The binder covered a mostly helical surface on a cyclin from Halobacteriales, where alanines and leucines lay among charged side chains, most of them acidic. The binder was a 120-residue nanobody with three variable loops, CDR1 to CDR3. Nothing was tested at the bench, so every structure and every change in binding here was a model's prediction.

Target sequence: MYRASDHRAAADALASIEAAAEDLDLDEETASRAADLYLSHRPDADRSKPAVIATSLYVAGRTTGETRSQQRVAEVCDVSRFTIQQRYRDMLAAAGFETPGW

Starting binder: DVQLVESGGGLVQPGGSLRLSCAASGDTSSIVLMGWYRQAPGKQRELVATIGRRGSTYYADSVKGRFTISRDNAKNTVYLQMNSLRPEDTAVYYCNAKVRIGFGGLVDYWGQGTLVTVSS

Backbone model:
């Protein structure tokens, strides 16, 4: 079975990431990192596309030195700050970065 | 409105190369993502590669390492360099632009397609 639906959903998410990165004033490196994080860590989160997008942008900024607050990222991505807080440590750890308590 | 014109398709032998071009015109300032999709006969259209306005790129696993997407921002043109072509790459290739509309929405614009045939 071909993954045509996965590819279409990915392109929509990548466009949303590009738009949000613009709103957050993030540079090319951070936007590209957020796209990679989304694609690499989008397991079965069909219900959580906005949450994974927001978390990816937050983590990308943390890893590139362009940190934006969880609150600001949440506002731009239309999710709660709690959504990012609940997800970001696992994404950082999976990407090989240290997290609080790790 | 945005208009997209593809070019560069053709017939090529396995292992060969082609370069596709997609020129965007019209209200291009709100384009946030451009990309290439392809559709083989009897199959669903699938994403091949994308490039963001800020330069980020994505490739489908099936083309990674063989295809390269790039853009000339001054000309609002994206390119798809296709190397090491295989018969399964045979398809009509469509250019796509995702344009931001003012309430967080996106609208798709499509070109009419350019045929790539890989056959010995």

Residues were numbered sequentially along each chain, with no antibody numbering scheme. Each variant was built on the best design so far, called the template, and compared with it.

The first variant paired G52D with R53S and, per the model, probably lowered affinity. In the binder's CDR2, Gly52 had grazed target Glu18, and Arg53 had formed a salt bridge with target Glu22. The variant could not be placed reliably. Adding an acid and removing a base beside these glutamates may both have hurt.

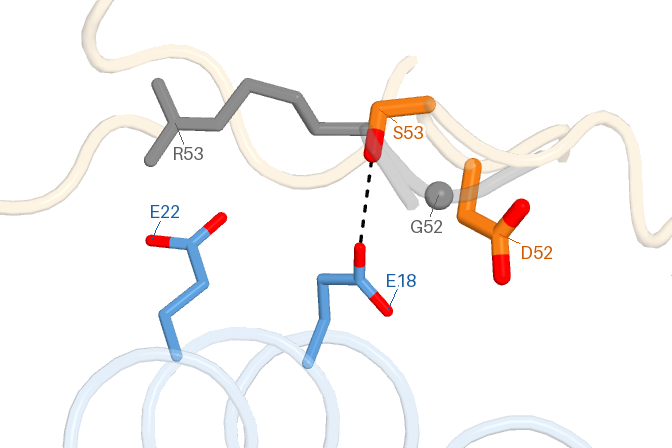
G52D and R53S near target Glu18 and Glu22, with old side chains gray, new ones orange and target residues blue. In every panel, a dashed line is a polar contact in that particular model; some don't hold up in repeat predictions, and the text doesn't count them.

T50I left predicted affinity about unchanged. Thr50 in CDR2 had only brushed target Ala11 and Leu14, whereas isoleucine packed against both, and binder Arg54 gained contact with target Ala31. The added nonpolar contact brought no clear benefit, and the edit was not kept.

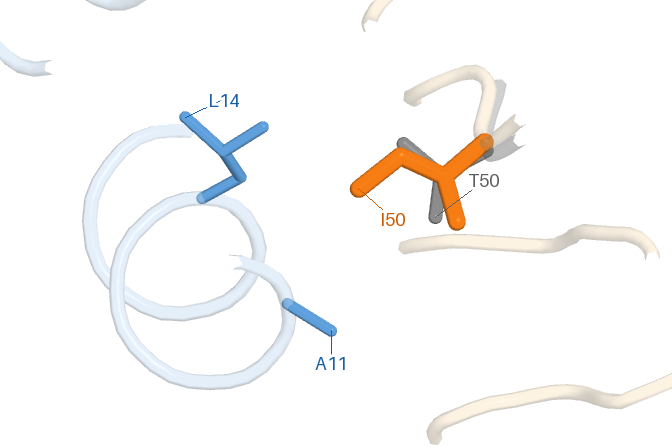
T50I beside target Ala11 and Leu14.

As for V32I, the variant was predicted to bind much like the template. Val32 in CDR1 had lightly touched target Ala15, Glu18 and Glu22. Isoleucine settled against Glu18 and Ala19, while binder Arg53 and Thr57 gained backbone hydrogen bonds to target Glu18 and Ser32, respectively. Again, more contacts did not mean a better design, and Val32 stayed.

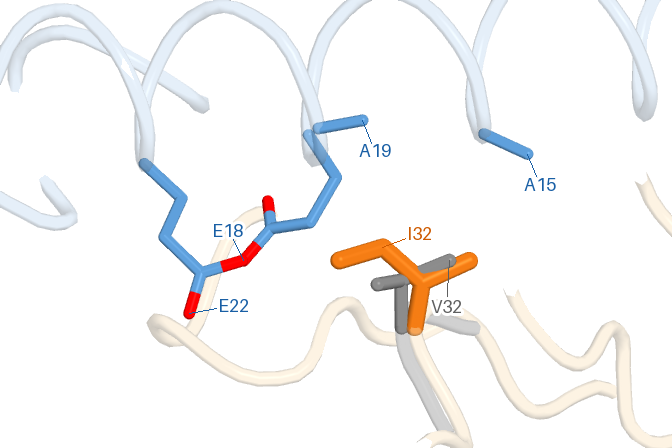
V32I with target Ala15, Glu18, Ala19 and Glu22.

After G52R, the modelled binder held on far more loosely than the template. Arginine might have seemed a natural partner for nearby target Glu18, but no dependable pose emerged. Glycine has no side chain and permits unusual backbone angles, so crowding or loop strain may have outweighed any attraction.

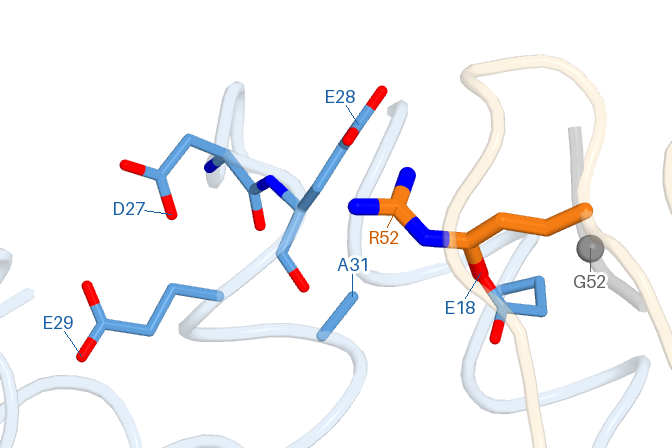
G52R with target Glu18, Asp27, Glu28, Glu29 and Ala31.

With S56Y present, the binder's predicted hold tightened greatly. Ser56 in CDR2 had hydrogen-bonded to target Glu18 and touched Ser32. Tyrosine lay across target Leu14, Ser32, Ala35, Asp36 and Leu39 and hydrogen-bonded to Asp36. Binder Arg54 also gained a salt bridge to target Glu18, and binder Tyr58 a hydrogen bond to target His7. The ring probably covered nonpolar surface beyond serine's reach. This variant became the template.

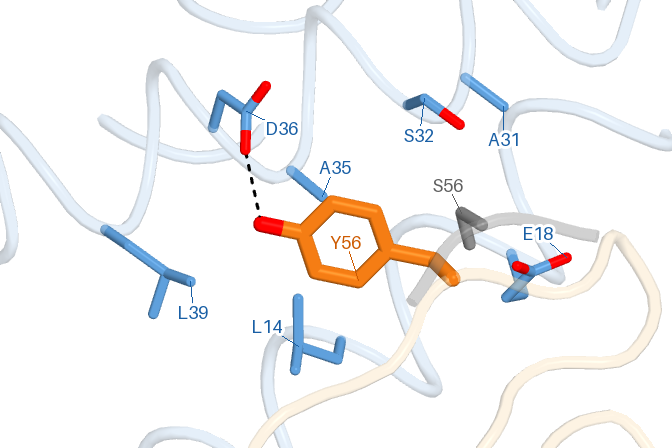
S56Y among target Leu14, Glu18, Ser32, Ala35, Asp36 and Leu39.

The K98G variant was predicted to associate far less readily than the template. Lys98 in CDR3 had rested on target Ala11 and Ala15 and formed a salt bridge with Asp12. With glycine, the binder's placement became uncertain. Lysine's hydrocarbon stem and charged tip had apparently suited this mix of alanines and acid.

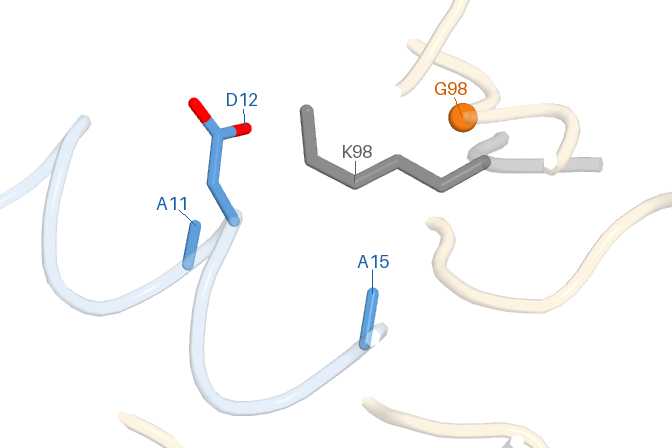
K98G beside target Ala11, Asp12 and Ala15.

According to the model, L33V probably lowered affinity. Leu33 in CDR1 had reached target Ala11, Leu14 and Ala15, but valine retained only Ala15, suggesting that it was too short. Other contacts shifted too, and new ones from binder Tyr37 to target Arg8 and binder Asp61 to target His7 did not compensate.

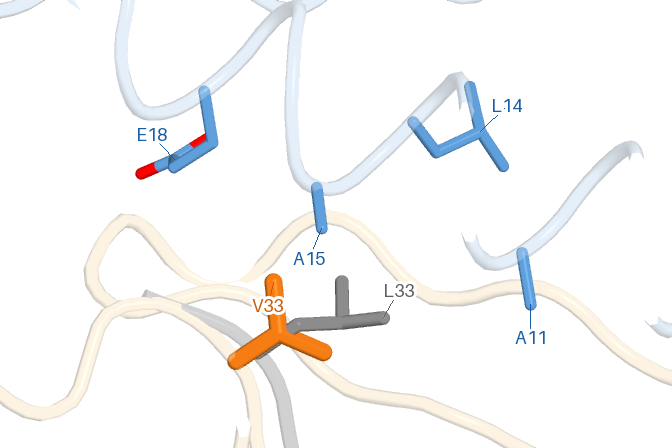
L33V facing target Ala11, Leu14, Ala15 and Glu18.

Together, V32L and Y56R sharply lowered computed affinity. Binder position 32 traded contact with target Ala15 for Ala19. Arg56 formed a salt bridge with target Asp36 and a hydrogen bond with Ser32, but lost tyrosine's packing against Leu14 and Leu39. The new charge pair was evidently not enough, although neither edit could be blamed alone.

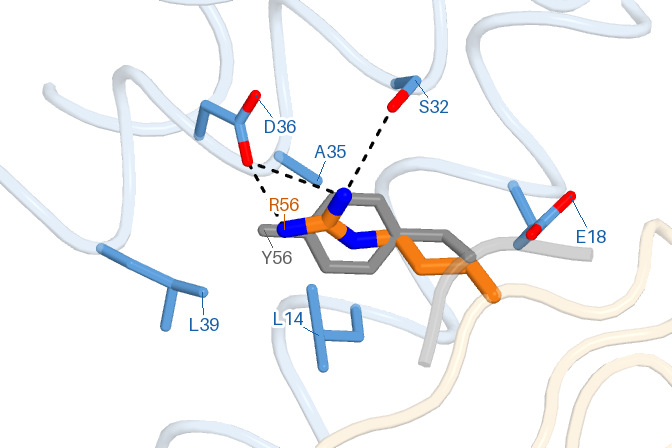
Y56R among target Leu14, Ser32, Ala35, Asp36 and Leu39.

In the case of T50V, the variant was predicted to bind more loosely. Valine, like threonine, only skimmed target Ala11 and Leu14. Elsewhere, binder Leu33 lost its packing against target Leu14, and binder Tyr56 against target Asp36. The contacts at position 50 did not explain why valine hurt when isoleucine had been tolerated in the earlier template.

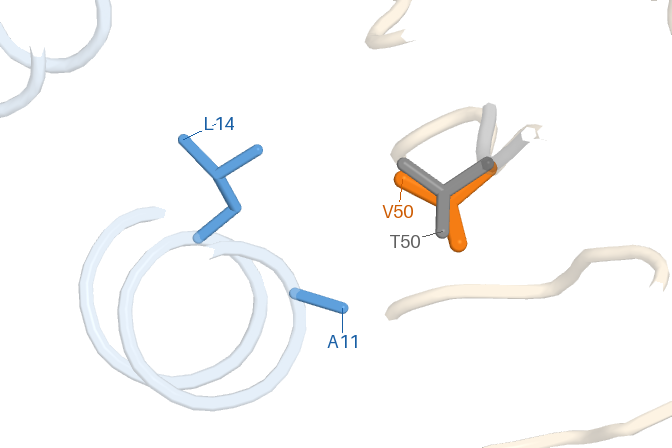
T50V near target Ala11 and Leu14.

After G52L and Y58R, the binder was expected to hold on far more loosely, and it had no well-defined pose. Tyr58 in CDR2 had packed against target His7, Ala10, Leu14 and Leu39, with hydrogen bonds to His7 and Arg42. Losing that ring, bringing positive charge near target Arg42 or crowding binder position 52 could each have contributed.

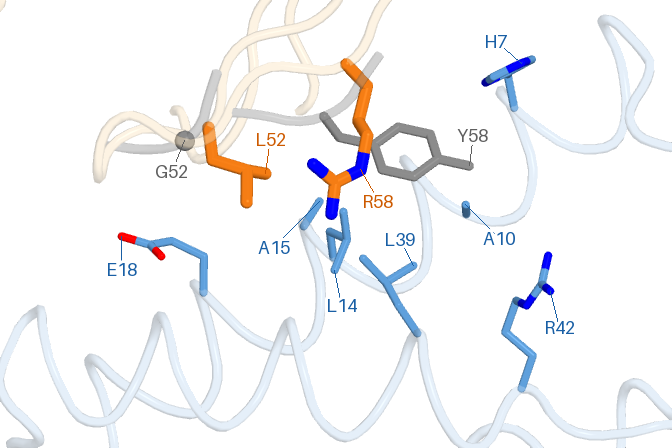
G52L and Y58R with target His7, Ala10, Leu14, Glu18, Leu39 and Arg42.

Once G52K was present, the computed hold loosened greatly. Where glycine had sat at the edge of target Glu18, lysine left the model without a trustworthy arrangement. As with arginine, the likely problem was having a bulky side chain there at all.

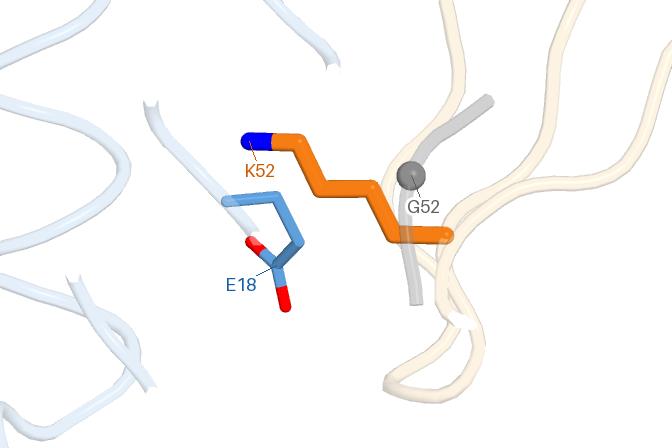
G52K beside target Glu18.

The variant carrying Y56K and Y58F associated far less readily in the model and could not be positioned with confidence. It lacked both the ring at binder position 56 and the Tyr58 hydroxyl, the probable source of hydrogen bonds to target His7 and Arg42. The costs of these losses could not be separated.

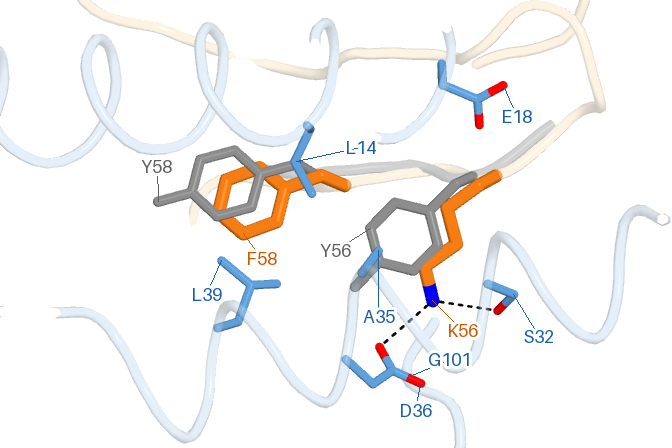
Y56K and Y58F with target Leu14, Ser32, Ala35, Asp36 and Leu39.

Per the model, R100W probably reduced affinity. Arg100 in CDR3 had lain against target Ala19 and formed salt bridges with Glu22 and Asp23. Tryptophan kept only the Ala19 contact. Binder Leu106 gained packing against target Asp12, while binder Arg54 lost it against target Glu18. Charge seemed to matter more than bulk at this acidic spot.

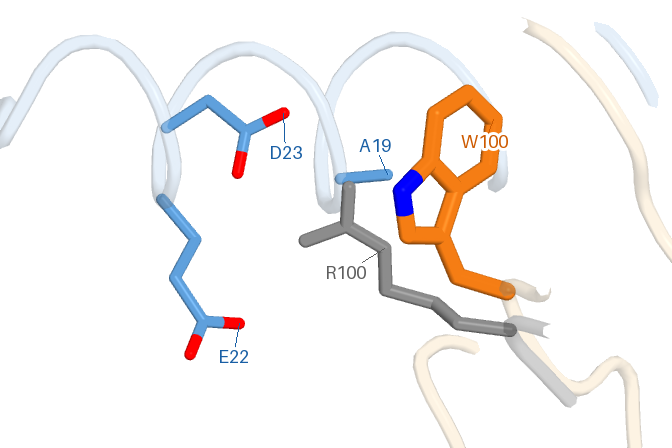
R100W near target Ala19, Glu22 and Asp23.

Y56E cut predicted affinity steeply and left no reliable pose. It removed the ring that had spanned target Leu14, Ala35 and Leu39, and presumably brought a negative charge toward target Asp36, replacing a hydrogen bond with repulsion.

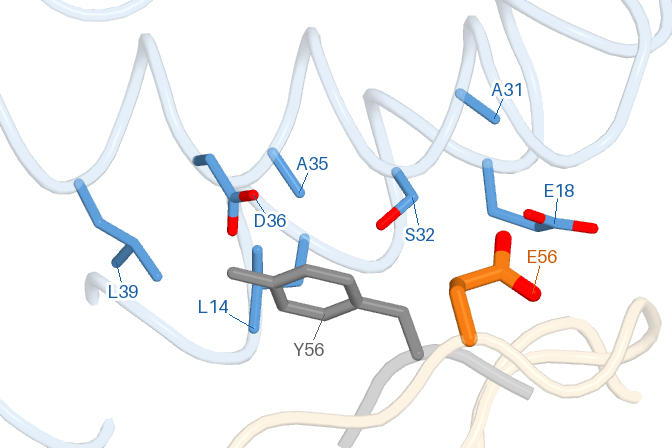
Y56E among target Leu14, Glu18, Ala35, Asp36 and Leu39.

As for R53K, the variant was predicted to bind more tightly. Binder Arg53 had paired with target Glu22 in the starting design, but in the Tyr56 template it merely grazed Glu18. Lysine restored that salt bridge, and binder Arg54 also gained contact with Glu22. Since the charge was unchanged, a better geometric fit was the likely cause. The template now carried R53K and S56Y.

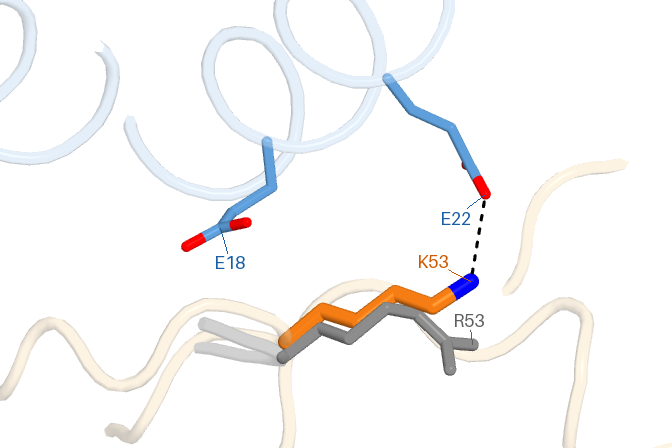
R53K beside target Glu18 and Glu22.

After Y56F, the modelled binder held on more loosely than this template. Phenylalanine touched the same target residues as tyrosine but could not hydrogen-bond to Asp36. A hydrogen bond from binder Asp61 to the backbone of target Tyr2 also disappeared. Because only a hydroxyl had been removed, the comparison suggested that the bond to Asp36 mattered.

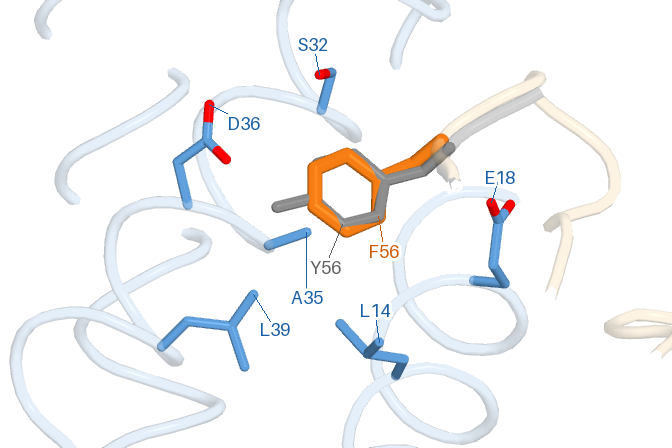
Y56F facing target Leu14, Ser32, Ala35, Asp36 and Leu39.

With R54H and Y56H present, the predicted hold tightened. His54 kept arginine's backbone hydrogen bond to target Glu18 and its packing against Glu18, Ala21, Glu22 and Glu28. It exchanged the Glu18 salt bridge for a hydrogen bond, lost a bond to the target's Leu26 backbone and reached Ala31. His56 gave up target Leu14 and Leu39 but still touched Ser32 and Ala35 and hydrogen-bonded to Asp36. Binder Lys53 also gained packing against target Glu22. Compact polar rings may have suited this surface, though neither edit was tested alone. Both were kept.

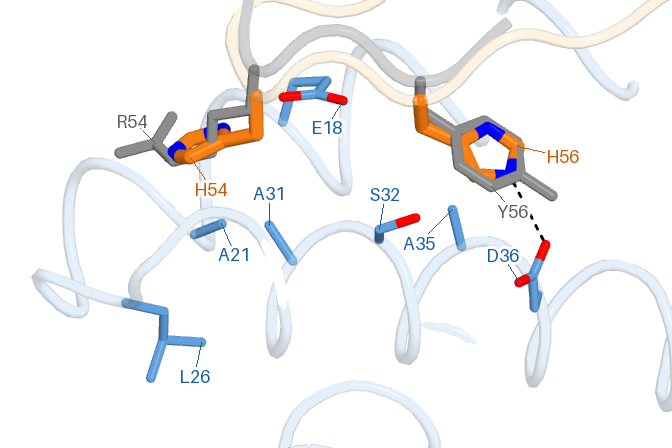
R54H and Y56H with target Glu18, Ala21, Leu26, Ala31, Ser32, Ala35 and Asp36.

This last variant was the best overall. It differed from the start by R53K, R54H and S56H, all in CDR2, and was predicted to bind far better, with a confidently modelled interface.

Final binder: DVQLVESGGGLVQPGGSLRLSCAASGDTSSIVLMGWYRQAPGKQRELVATIGKHGHTYYADSVKGRFTISRDNAKNTVYLQMNSLRPEDTAVYYCNAKVRIGFGGLVDYWGQGTLVTVSS

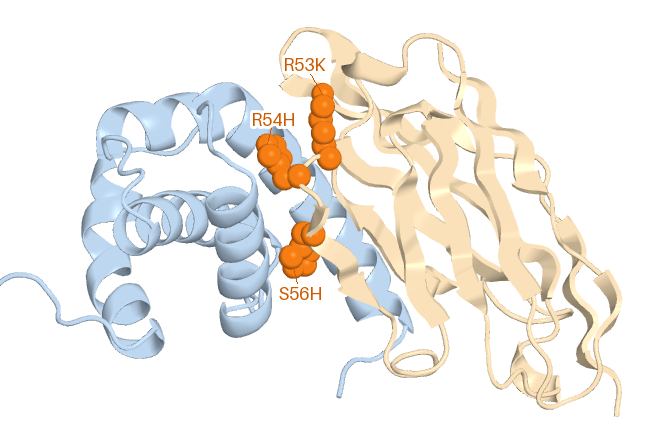
The whole final complex, with the target pale blue, the binder pale orange and the side chains from R53K, R54H and S56H as orange spheres.

The predictions favored a binder that covered the target's alanines and leucines while pairing with the acids around them. Positive side chains suited binder position 98 opposite target Asp12, position 100 opposite Glu22 and Asp23, and position 53 opposite Glu22, where lysine beat arginine. Binder Leu33 and Tyr58 supplied packing around target Leu14. Position 56 did best with a ring able to hydrogen-bond to target Asp36, either tyrosine or, alongside binder His54 against target Glu18, histidine.

The predictions disfavored replacing binder Gly52, shortening Leu33, putting valine at position 50 and removing the charge at 98 or 100. Every variant with glutamate, lysine or arginine at position 56 also fared poorly, although only glutamate was tried alone. Extra packing from isoleucine at position 32 or 50 brought no predicted gain.